User: The target is aminopyrimidine aminohydrolase from Stella.

Target sequence: MTAGFSLSAALRFDNHEGWVRATSHRFVQELGSGTLDDRVLRGYLVQDYAFVGTLTSLVGLAIARAPTMAGKRLFAGFAAVLTSDENTYFERCFDSLGVPPADRTAPVLWSESQQFLDLLIAAGEGGYADILSVLLPAEWIYLDWASAEAAKAPVRFEHAEWIHLHAVPAFADFVNAVAREFDAATTLLDDAGRQRVADRFRAMVELEGAFFDATYR

Starting minibinder: DLIDAIIAGELSVDELAEMLKEYLEENGITRKEFFEMFLERVPGMENMYEYQQKLFDVLDELARRQ

Reply: All structures and binding outcomes here come from a prediction model, and none is measured in an experiment.

User: What do K32->M and F56->Y do to the binder in the first trial?

Reply: The calculation strongly disfavors them. Binder K32 rests against target F13, while F56 nestles among target A9, R12, F13 and W140. The variant cannot be placed reliably. Tyrosine's hydroxyl may suit that enclosed spot poorly, but neither substitution is isolated.

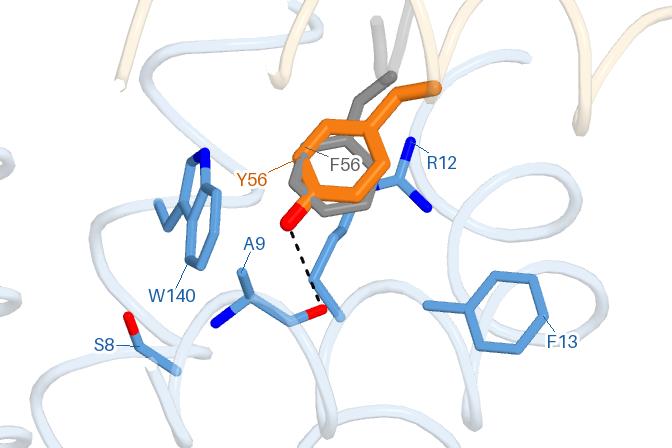
F56->Y by target A9, R12, F13 and W140, with the old side chain gray, the new one orange and target residues blue. In every panel, a dashed line is a polar contact in that particular model; the description keeps to bonds found in a majority of the models.

User: What about Y49->I with A63->N?

Reply: These are also strongly disfavored, and the binding mode becomes uncertain. Binder Y49 lies against target A179, R180 and D183, hydrogen bonding to D183, while A63 grazes target H16. Isoleucine cannot supply that bond, though the asparagine may also matter.

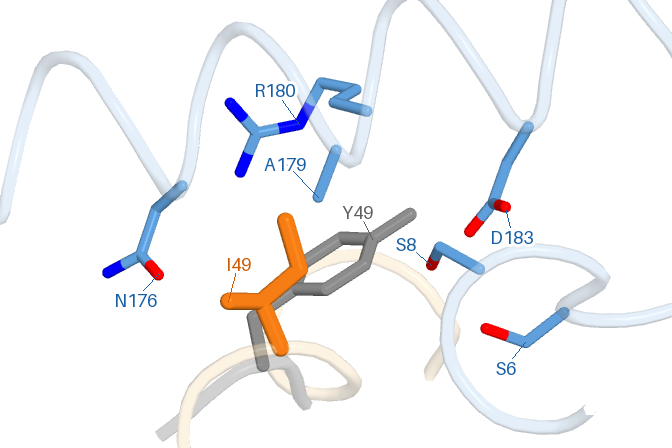
Y49->I overlaid on the parent's pose, near target A179, R180 and D183.

User: And R31->E?

Reply: The calculation is indifferent, so the parent stays. Both side chains meet target F13, suggesting that the contact depends on their carbon stems more than their charge.

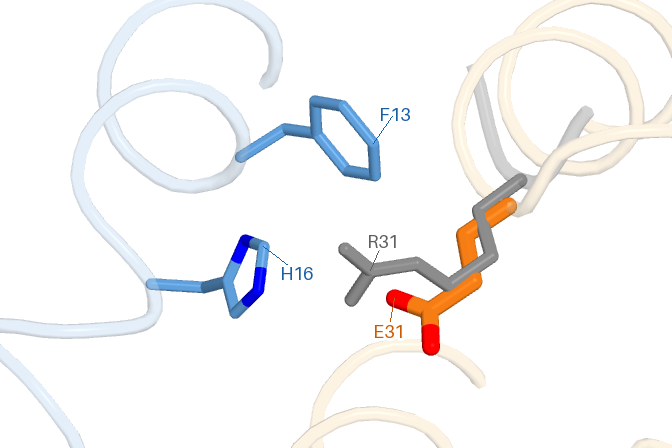
R31->E beside target F13 and H16.

User: How do D60->N and A63->S fare?

Reply: They are disfavored. Binder D60 forms a salt bridge with target R12 and touches V20, whereas neutral asparagine only skims H16 and V20. Serine 63 makes no lasting contact. Losing the charge pair is a plausible cause, though the substitutions come together.

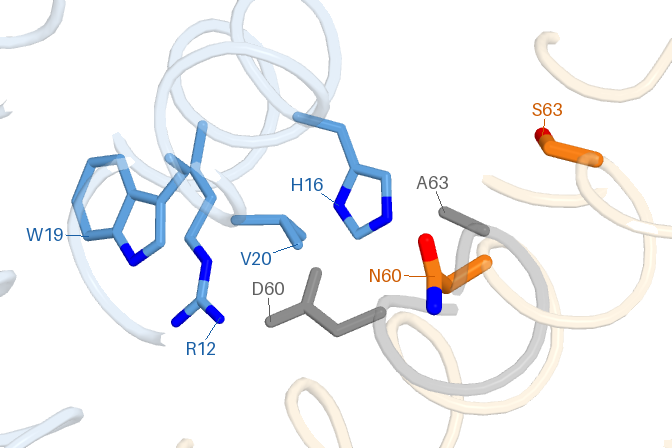
D60->N and A63->S near target R12, H16 and V20.

User: What happens with A63->L?

Reply: The calculation favors it, and it becomes the parent. Where alanine hardly reaches target H16, leucine settles against H16, E17 and V20. The larger nonpolar side chain probably buries surface that alanine leaves open.

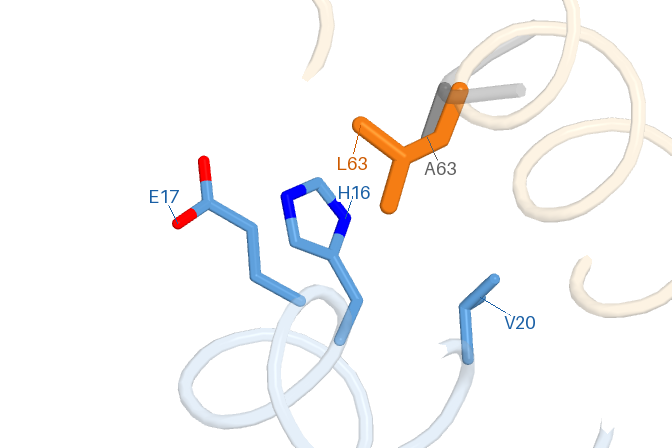
A63->L beside target H16, E17 and V20.

User: Next, Y49->W with R64->K?

Reply: The prediction is essentially unchanged, and neither is kept. Tryptophan gives up tyrosine's contacts with target R180 and D183, retains N176 and A179, and adds W140 and V175. That new packing may offset the lost hydrogen bond. Lysine 64 touches target V20 as arginine does.

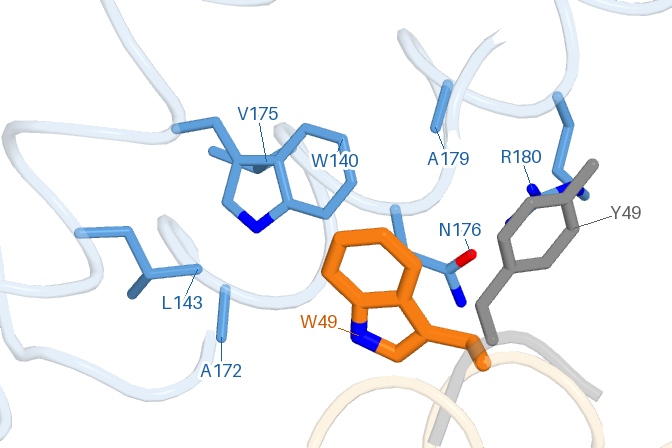
Y49->W among target W140, V175, N176 and A179.

User: What about F56->Q and L63->Y?

Reply: This pair is heavily disfavored. Glutamine hydrogen bonds to the backbone of target A9 and still meets R12, but loses phenylalanine's contacts with F13 and W140. Tyrosine 63 keeps leucine's partners, so the missing ring at 56 is the likelier cause.

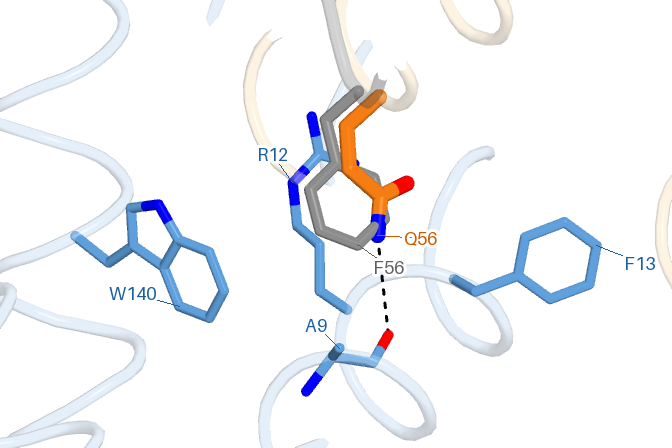
F56->Q by target A9, R12, F13 and W140.

User: And Y49->F with F56->Y?

Reply: The calculation strongly disfavors them, yielding no dependable pose. Binder position 49 loses the hydroxyl that bonds to target D183, while 56 gains one in largely nonpolar surroundings. Both trials containing F56->Y fare badly, which casts suspicion on it, although it never appears alone.

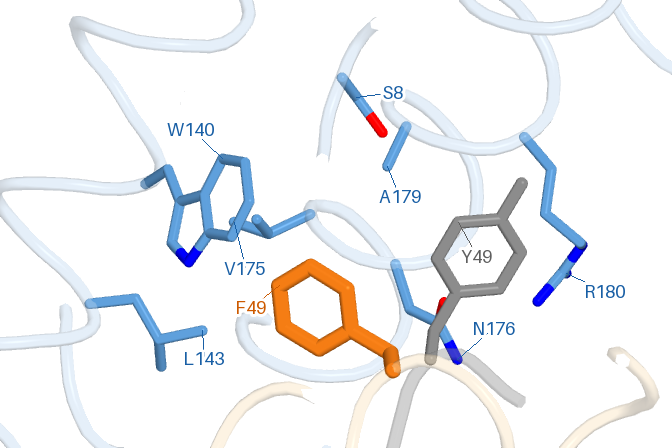
Y49->F near target N176, A179 and R180.

User: What does R31->E do in the current parent?

Reply: Again it makes little difference to the calculation and is not carried forward. Glutamate leans on target F13 much as arginine does.

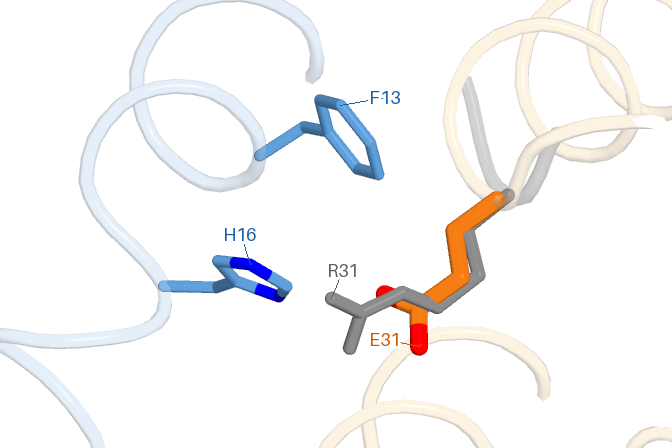
R31->E next to target F13 and H16.

User: How about P43->A and M48->Q?

Reply: Together they are favored and form the new parent. In a binder loop, alanine 43 keeps proline's contact with target G4. Glutamine 48 brushes target G4 and S6, where methionine has no persistent partner. Such small contact changes do not explain the gain or show which substitution provides it.

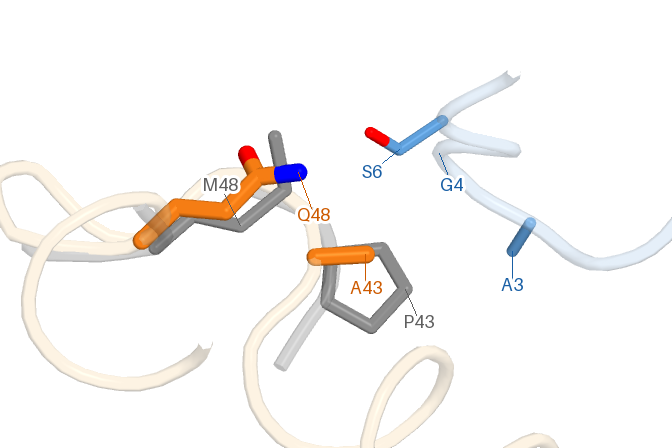
P43->A and M48->Q near target A3, G4 and S6.

User: What comes of F35->E with L39->E?

Reply: They are sharply disfavored. Binder F35 covers target A9, A10 and F13, and L39 covers A9. Both glutamates touch only F13, leaving the alanines behind. Carboxylates are costly to bury, so they probably suit this hydrophobic patch poorly.

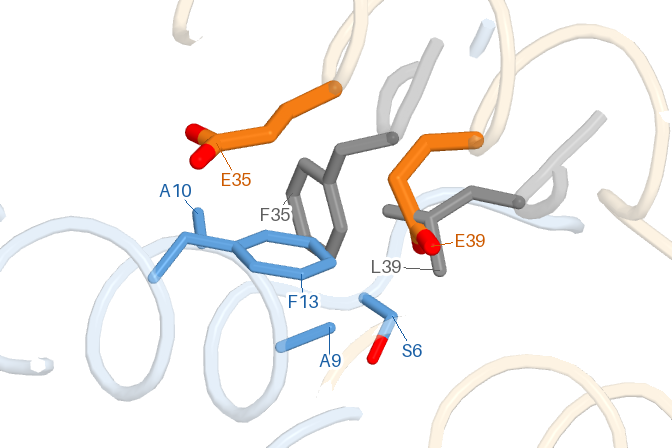
F35->E and L39->E by target A9, A10 and F13.

User: And F35->E with F56->L?

Reply: The calculation disfavors this combination, and the binder shifts on the target. Glutamate 35 again loses target A9 and A10, and now sits near the similarly charged D14. Leucine 56 keeps target R12 and F13 but loses A9 and W140. Reduced packing and repulsion may both contribute.

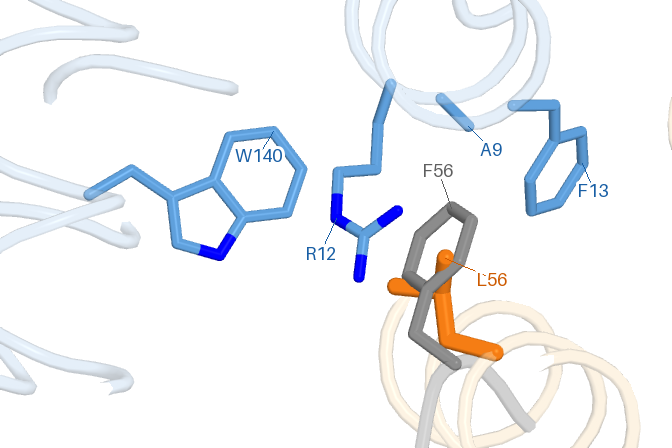
F56->L near target A9, R12, F13 and W140.

User: What about L11->K with R31->E?

Reply: This pair is favored and becomes the parent. Binder loop position 11 stays clear of the target with either residue. Glutamate 31 rests on target F13, which arginine only grazes in the preceding parent. R31->E alone is neutral in earlier trials, hinting at a role for lysine, but the contacts do not settle it.

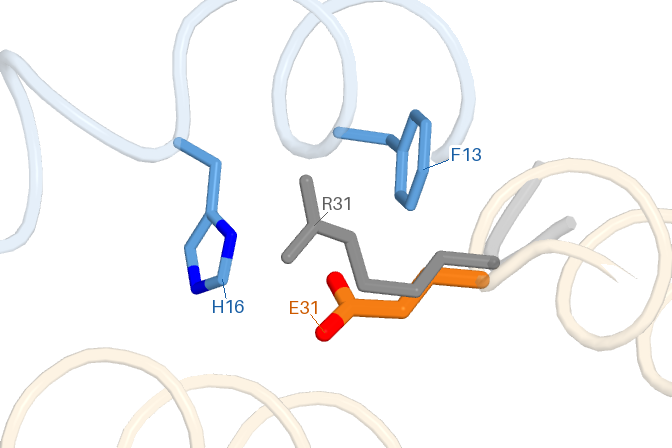
R31->E alongside target F13 and H16.

User: How do E31->D and F35->I do?

Reply: Both are dropped, as the calculation strongly disfavors the pair. Aspartate still touches target F13. Isoleucine does too, but misses A9 and A10, and binder L59 loses its hold on F13. Hydrophobicity alone may be insufficient at 35, with the ring's reach mattering too, though aspartate could share the blame.

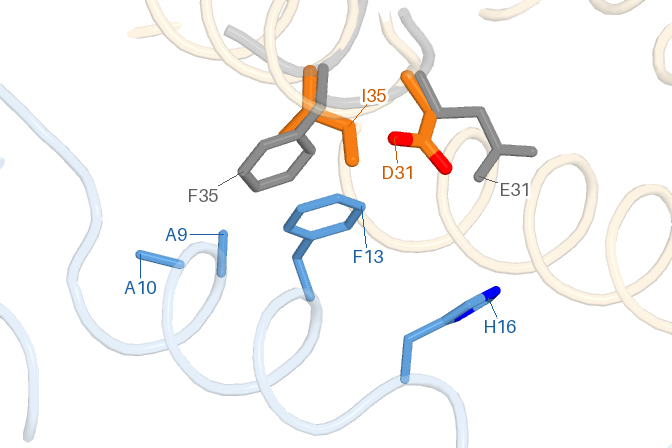
F35->I and E31->D by target A9, A10, F13 and H16.

User: And E31->V with E50->S?

Reply: The result is about level with the parent, which stays. Valine takes over the contact with target F13, and serine, like glutamate, only skims target N176. Binder D60 and L63 lose contact with target V20 and E17, respectively, but D60 also escapes the like charge of D144.

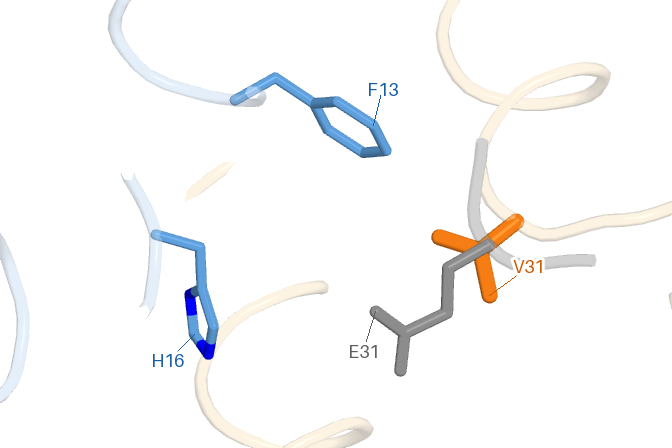
E31->V beside target F13 and H16.

User: What does K32->R do?

Reply: The calculation shows no real preference, so lysine stays. Arginine preserves the contact with target F13 and adds a salt bridge to D14. The cost of stripping water from the charges may cancel the benefit.

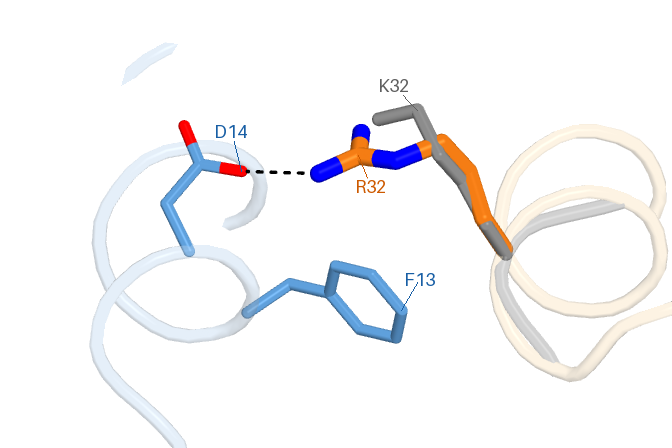
K32->R beside target F13 and D14.

User: Which design is best overall?

Reply: The one carrying L11->K, R31->E, P43->A, M48->Q and A63->L. The calculation favors it by a wide margin over the start, and its predicted interface is confident.

Final sequence: DLIDAIIAGEKSVDELAEMLKEYLEENGITEKEFFEMFLERVAGMENQYEYQQKLFDVLDELLRRQ

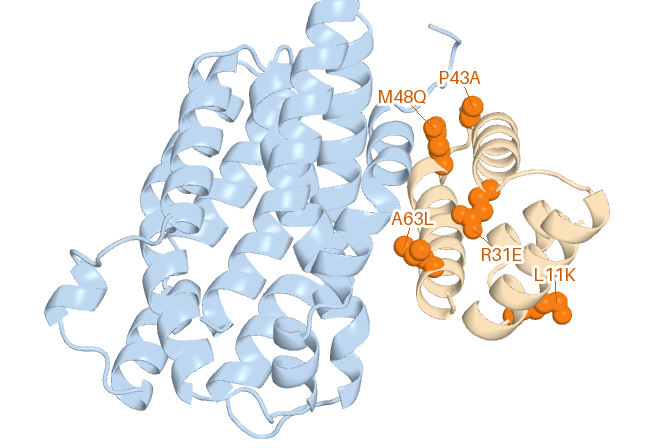
The final complex, with the target pale blue, the binder pale orange and side chains that differ from the start as orange spheres.

User: What does this target want from a binder?

Reply: The predictions favor nonpolar coverage of target A9, A10 and F13, supplied by binder F35, L39, F56 and L59, with F56 also reaching target R12 and W140. Leucine at binder 63, extending the interface over target H16, E17 and V20, gives the one gain traceable to a single substitution.

Around this core, they favor an acidic residue at binder 60 to pair with target R12, and a large aromatic at 49, either tyrosine bonding to target D183 or tryptophan reaching W140. Binder Q53 adds hydrogen bonds to target W140 and D144. Position 31 tolerates arginine, glutamate or valine, and 32 takes lysine or arginine.

The predictions argue against acids at 35 and 39, smaller side chains at 35 and 56, tyrosine at 56, and removing the charge at 60, although each of these warnings rests on paired substitutions.